# A nanobody against a helical face of a cyanobacterial toxin

This site on a toxin from Cyanophyceae posed a mixed chemical problem. Its helices presented aromatic and aliphatic side chains among carboxylates, while a neighboring strand offered an arginine. A binder had to cover the greasy surface without stranding those charges.

Target sequence: MAAQRELSPQAQEDLIEIWSYIAQFSEEAADRIIDTIYQKADLLAQSPYMGKERSELHPSLRSFVIEKYVLFYRPIEENGIEVVRVLHGARDIEQLL

Starting nanobody: QVQLQESGGGLVQAGGSLRLSCAKSGRSVSLKAMGWFRQAPGKEREFVAAINLKSGSTNYADSVKGRFTILRDKGMNTAYLQMNSLEPEDTAVYYCAASMWSGNLRSDYVFWGQGTQVTVSS

Here is the predicted structure of the unmutated complex.
Amino acid sequence: MAAQRELSPQAQEDLIEIWSYIAQFSEEAADRIIDTIYQKADLLAQSPYMGKERSELHPSLRSFVIEKYVLFYRPIEENGIEVVRVLHGARDIEQLL
Amino acid sequence: QVQLQESGGGLVQAGGSLRLSCAKSGRSVSLKAMGWFRQAPGKEREFVAAINLKSGSTNYADSVKGRFTILRDKGMNTAYLQMNSLEPEDTAVYYCAASMWSGNLRSDYVFWGQGTQVTVSS
């Protein structure tokens, strides 16, 4: 049984926005970054504490950098994660969380 | 917005067949997979079938193997679920779903239709 990986509703919208933005320049690049985000999220689901602790933002929150994006997530009790947001690193992350 | 619209549901007698269709419209977002899930009253939504839009590879829940077939059109805008040898246990709301990722997990699917009722009478 693979580790659980959930996407919050806002994280789902974040992925759509990321794809749409990049696709203006290259659909191939947009597909690649989405694939990378899913691949890293699945890796984090198998090792939930691998990302950087971000308790200064919210309790149990962790982050993992993927190119210019930051994946914010929290571990799920037994094995897995919930992806909370996926944000461009240049944005004001504190206001968006 | 990506919009998914199911059609083809209805009432059918046991042993009968139905063909569900799911049409994608709206925003042009690269989808990797389309699939069908179903939910009977009082039960959780369960996976039925999925098709990888690029490779054509299919995956089925054990409960429907040999009876259901998932298909896609060449434009990859429509998926079909051919349901044969229907049983009363197949009664459920059937949801079309789509993913930007090629996995088979429910959490991979970010776009969902409104659902279409399939009722199989004995």
């Amino acid at each position: 049984m693979a580790a659980q990986r959930e996407l919050s509703p806002q994280a789902q919208e974040d992925l759509i926005e990321i794809w749409s933005y990049i696709a203006q320049f290259s659909e191939e690049a947009a597909d690649r970054i989405i694939d990378t985000i899913y691949q890293k999220a699945d890796l984090l689901a198998q090792s939930p504490y691998m990302g950087k602790e971000r308790s200064e933002l919210h309790p149990s929150l962790r982050s993992f950098v993927i190119e210019k994006y930051v994946l914010f997530y929290r571990p799920i009790e037994e094995n897995g994660i919930e992806v909370v947001r996926v944000l461009h690193g240049a944005r004001d992350i504190e206001q968006l969380l | 917005q990506v919009q998914l619209q199911e059609s083809g549901g209805g009432l059918v007698q046991a042993g009968g067949s139905l063909r569900l269709s799911c049409a994608k419209s709206g925003r042009s977002v690269s989808l990797k997979a389309m699939g069908w899930f179903r939910q009977a009253p009082g039960k959780e939504r369960e996976f039925v079938a999925a098709i990888n839009l690029k490779s054509g590879s299919t995956n089925y829940a054990d409960s429907v193997k040999g009876r259901f077939t998932i298909l896609r059109d060449k434009g990859m805008n429509t998926a079909y679920l051919q349901m044969n040898s229907l049983e009363p246990e197949d009664t459920a709301v059937y949801y079309c779903a789509a993913s930007m990722w090629s996995g088979n997990l429910r959490s991979d699917y970010v776009f969902w239709g409104q659902g279409t009722q399939v009722t199989v009478s004995s």

All structures and binding effects here were computed, and none was measured. Numbering is sequential along each chain and follows no antibody scheme.

## CDR3 at the target's strand and adjoining helix

The starting design served as the current lead. The first variant combined Asp108Asn, at a salt bridge to target Arg5, with Val110Leu, which lay against target Gln12. In this variant, the predicted interaction was weakened. The binder could not be placed reliably; losing the charge pair was a plausible cause, but the mutations were not separated.

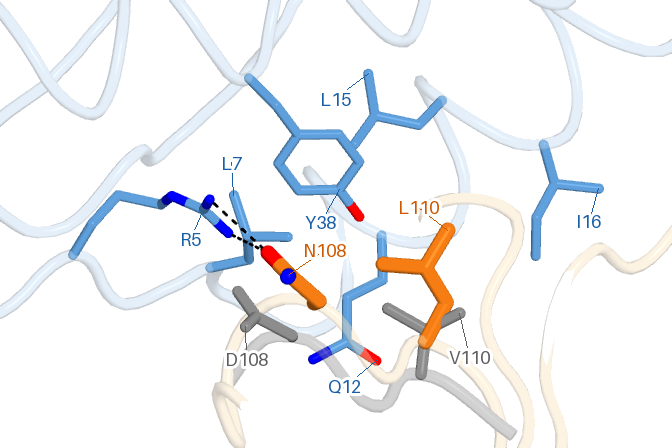
Val110Leu and Asp108Asn near target Arg5, Gln12 and Tyr38, with old side chains gray, new ones orange and target residues blue. Only one of the repeated predictions is pictured each time, with dashes for its possible hydrogen bonds; a bond that most other predictions lack is treated as absent in the text.

## CDR1 and CDR3 across the helices

Arg27Lys changed a hydrogen-bond partner of target Ser20, and Phe111Ile replaced a ring resting on target Ile16. The model said the pair weakened the interface. No dependable structure emerged, though either lysine's shorter reach or the missing ring could have mattered.

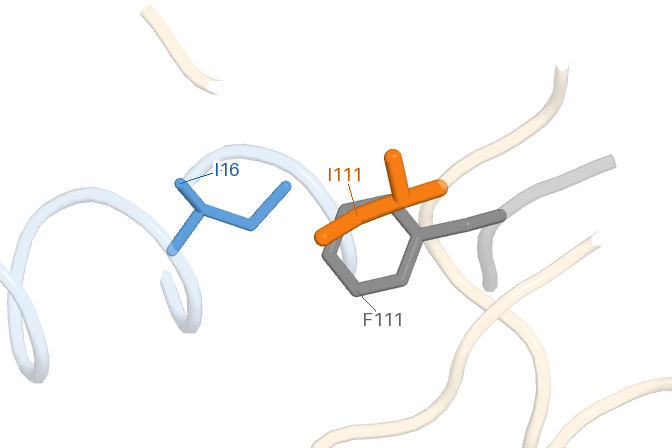
Phe111Ile beside target Ile16.

Ser30Asn enlarged a serine that touched target Trp19 and hydrogen-bonded to target Asp31. The computed call on binding was unfavorable. The geometry was uncertain, so a poor fit for the larger amide remained a guess.

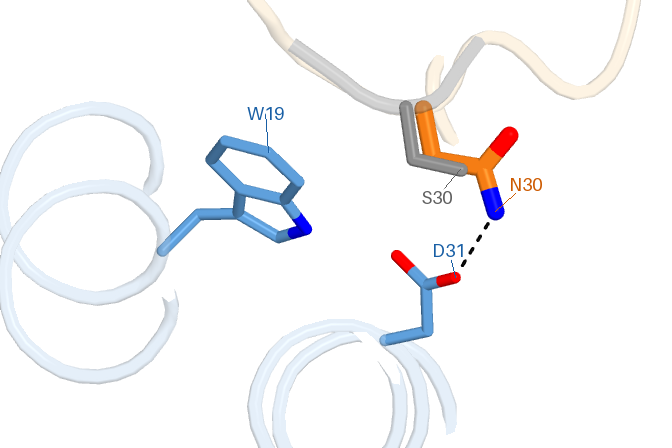
Ser30Asn with target Trp19 and Asp31.

Lys32Ala removed a salt bridge to target Asp35, while Trp101Glu replaced an indole lying across target Asp35, Tyr38 and Gln39. Afterward, the binder was predicted to hold on more loosely than the current lead. Its placement was unresolved, but removing a positive charge and adding a negative one probably suited this acidic helix poorly.

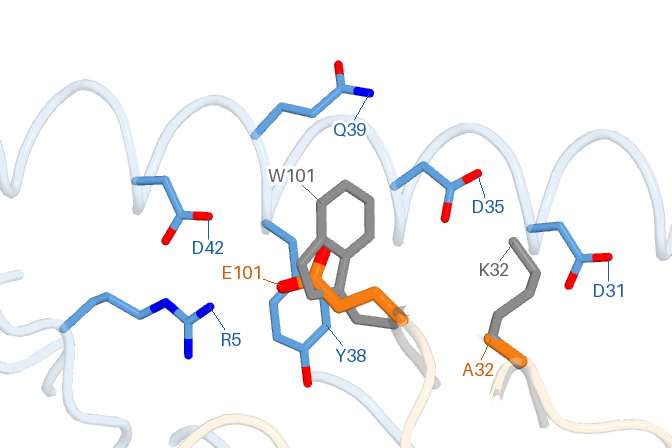
Trp101Glu and Lys32Ala, laid onto the earlier design's pose, near target Asp31, Asp35 and Tyr38.

Trp101Phe shrank the same indole, alongside Ser107Asn, where the serine hydrogen-bonded to target Arg5 and touched Glu6. Together they were predicted to be neutral for binding, and neither was kept. There was no trustworthy structure to explain the tolerance.

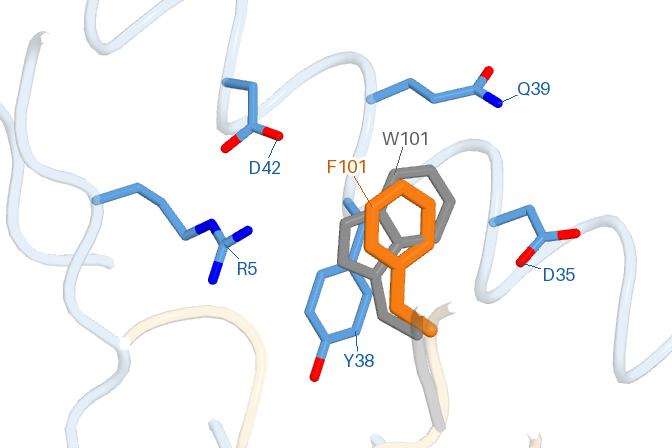
Trp101Phe near target Asp35, Tyr38 and Gln39.

Val29Phe enlarged a side chain resting on target Trp19. This variant was expected to bind about as well as the current lead, which stayed in place. Phe29 still met Trp19, and binder Met100 and Ser107 gained contacts with target Leu15 and Leu7, respectively. Binder Arg27 lost its bond to Ser20 and Ser30 its contact with Trp19, so gains and losses may have canceled.

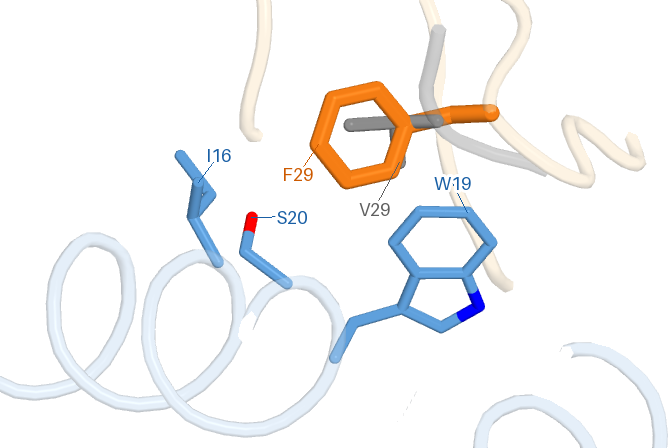
Val29Phe with target Ile16, Trp19 and Ser20.

## CDR3 near target Arg5 and Gln12

Leu105Lys changed a residue with no persistent target contact, and Val110Ile added a carbon beside target Gln12. Here the modeled interaction was greatly strengthened, and the variant became the current lead. Ile110 retained the Gln12 contact, Lys105 sat near the like-charged target Arg5, and binder Arg27 lost its bond to Ser20. These contacts did not explain the gain. Fuller packing by isoleucine or lysine's attraction to a broadly acidic target might have contributed.

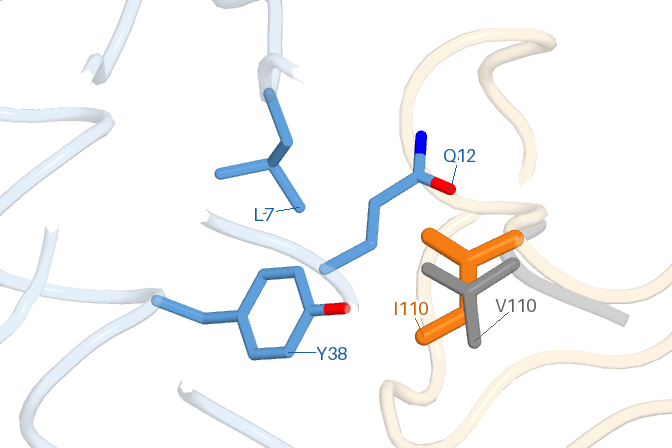
Val110Ile among target Leu7, Gln12 and Tyr38.

## The patch around target Ile16 and Trp19

Ser30Pro replaced the serine beside target Trp19. The model said this weakened the interface. Proline still touched Trp19, but binder Val29 no longer did, suggesting that the constrained backbone shifted the loop. With asparagine also unfavorable, the position seemed to suit a small, adaptable residue.

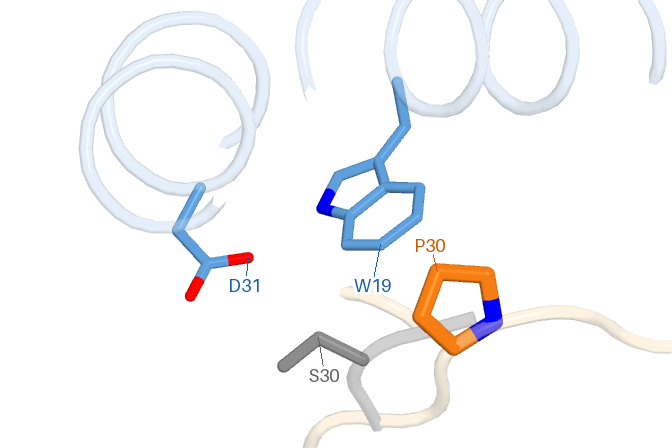
Ser30Pro with target Trp19 and Asp31.

Arg27Ser shortened a residue that now only grazed target Ser20, while Met100Tyr replaced a methionine nestled against target Trp19 and Ile34. The computed verdict on binding was strongly unfavorable. No reliable arrangement was found; a rigid phenol may have fitted poorly where methionine could bend, although losing the arginine could also have hurt.

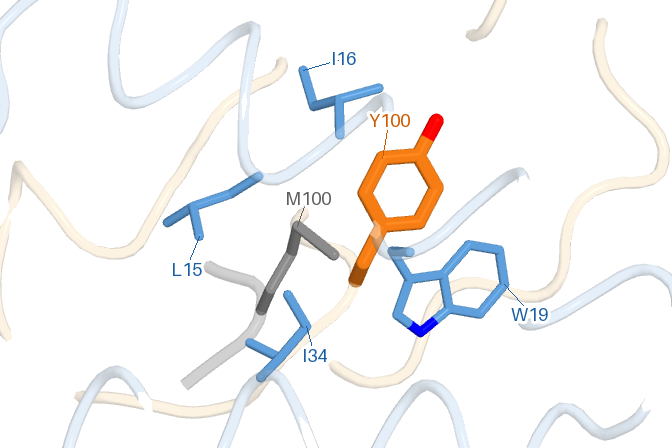
Met100Tyr among target Leu15, Ile16, Trp19 and Ile34.

Ser28Asp altered a marginal contact with target Trp19, and Phe111Asp replaced the ring on target Ile16. The binder was then predicted to hold on far more loosely than the current lead. Its position was uncertain, but uncovering Ile16 and bringing carboxylates toward an acidic surface were both plausible penalties.

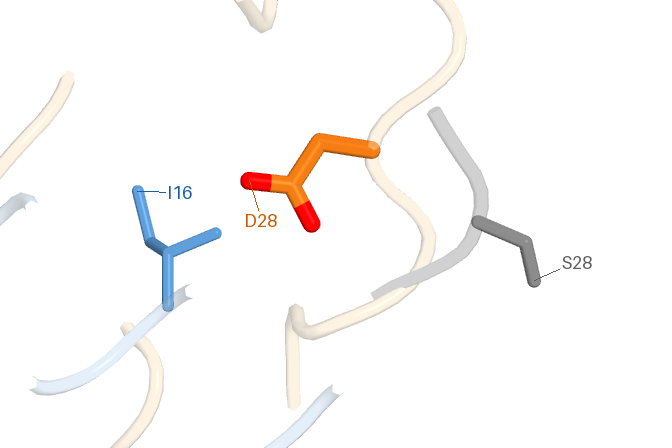
Ser28Asp, shown with target Ile16.

## Around target Gln12, Trp19 and Tyr38

Ser99Thr added a methyl to a residue skimming target Tyr38, and Ile110Leu moved the branch point of the side chain against target Gln12. The pair was predicted to be highly detrimental to binding. Both contacts persisted, leaving the loss unexplained, though a subtler shape mismatch was possible.

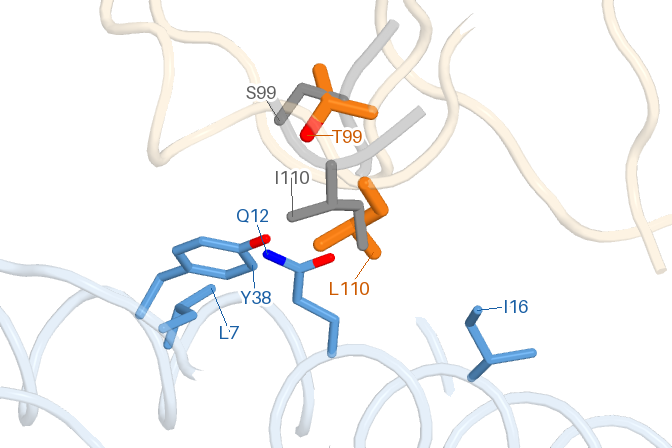
Ile110Leu and Ser99Thr near target Leu7, Gln12, Ile16 and Tyr38.

Ile110Leu next came with Val29Phe, at the contacts with target Gln12 and Trp19, respectively. This variant was expected to bind far less tightly than the current lead. Both contacts survived, and Phe29 also reached target Ile16. Since Val29Phe alone had been neutral in the starting design, suspicion fell on leucine, although it was never tested by itself.

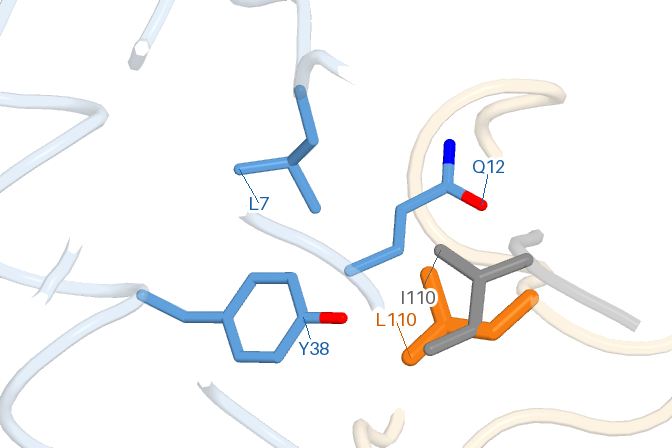
Ile110Leu among target Leu7, Gln12 and Tyr38.

Ser28Lys and Ser99Asn replaced serines that brushed target Trp19 and Tyr38, respectively. In this variant, the computed interaction was weakened. Lys28 formed a salt bridge with target Glu27, while Asn99 made no lasting target contact. A cost of enlarging position 99 may have outweighed the new charge pair.

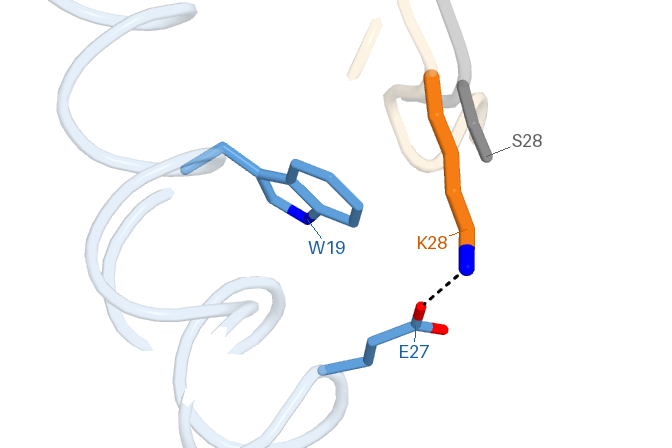
Ser28Lys with target Trp19 and Glu27.

## CDR3 against target Ile34 and Tyr38

Trp101Ile, on its own, replaced the indole spanning target Asp35, Tyr38 and Gln39. The model said it greatly strengthened the interface, and it was carried into the current lead. Ile101 settled against Tyr38, and binder Met100 gained a contact with target Leu15. A compact hydrophobe probably let the loop seat better.

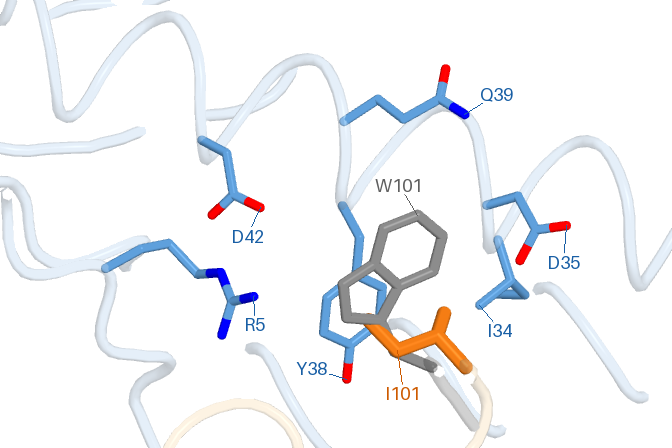
Trp101Ile near target Ile34, Asp35, Tyr38 and Gln39.

Met100Phe changed a residue now touching target Leu15, Ile16, Trp19 and Ile34, and came with Ile110Leu beside target Gln12. The predicted effect on binding was unfavorable. Phe100 retained only Ile16 and Trp19, while Leu110 stayed on Gln12. Binder Ser30 gained a hydrogen bond to target Glu27, and binder Lys32 lost its packing against target Asp31. The ring may have followed the surface less well than methionine, but leucine was again a suspect.

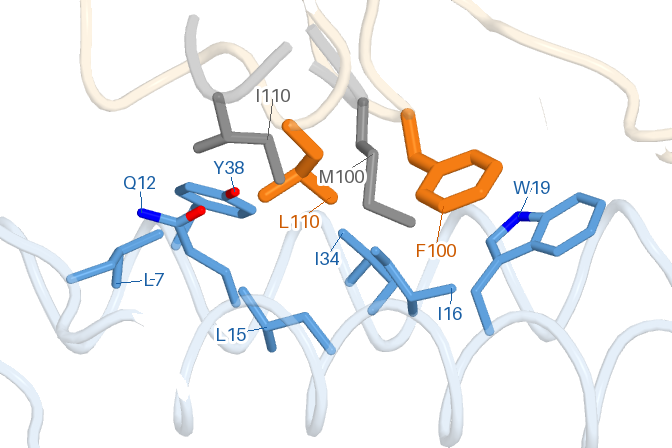
Met100Phe and Ile110Leu near target Gln12, Leu15, Ile16, Trp19 and Ile34.

## CDR1, CDR2 and the acidic rim

Ser28Lys returned, at a serine lightly touching target Trp19 and Ser20, together with Asn52Arg, at a CDR2 position without a consistent target contact. The binder was predicted to hold on more tightly than the current lead, and both mutations were kept. Lys28 lay along Trp19 and paired with target Glu27. Binder Lys32 switched its salt bridge from target Asp35 to Asp31, and Met100 lost its Leu15 contact. Lysine's greasy stem and charged tip offered a likely explanation, but Arg52, though it found no stable partner, might have added longer-range attraction.

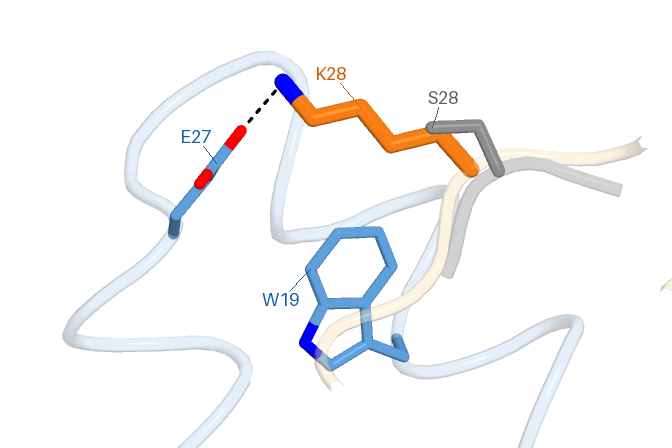
Ser28Lys beside target Trp19 and Glu27.

## The whole interface

That variant was the best overall, with predicted binding far better than at the start. It carried Ser28Lys, Asn52Arg, Trp101Ile, Leu105Lys and Val110Ile.

Final nanobody: QVQLQESGGGLVQAGGSLRLSCAKSGRKVSLKAMGWFRQAPGKEREFVAAIRLKSGSTNYADSVKGRFTILRDKGMNTAYLQMNSLEPEDTAVYYCAASMISGNKRSDYIFWGQGTQVTVSS

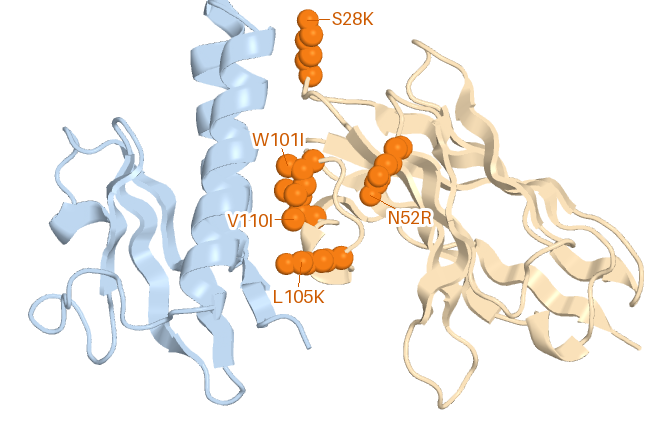
The final complex, with the target pale blue, the binder pale orange and side chains that differ from the start as orange spheres.

In this confidently modeled interface, the predictions favored closely fitted hydrophobes: binder Val29 on target Trp19, flexible Met100 against Trp19 and Ile34, compact Ile101 on Tyr38 and Asp35, β-branched Ile110 on Gln12, and aromatic Phe111 on Ile16.

Around them, they favored complementary polar groups. Binder Lys28, Lys32 and Lys105 paired with target Glu27, Asp31 and Asp42, respectively, although Lys105 remained near target Arg5. Binder Arg27 hydrogen-bonded to target Ser20 and the small Ser30 to target Asp31, while binder Ser107 and Asp108 held Arg5.

The predictions disfavored asparagine or proline at binder position 30 and preferred isoleucine to tryptophan at 101. Less certainly, because these mutations came in pairs, they argued against leucine at 110, aromatic rings at 100, larger residues at 99, losing Phe111 or Asp108, and new carboxylates facing the helices.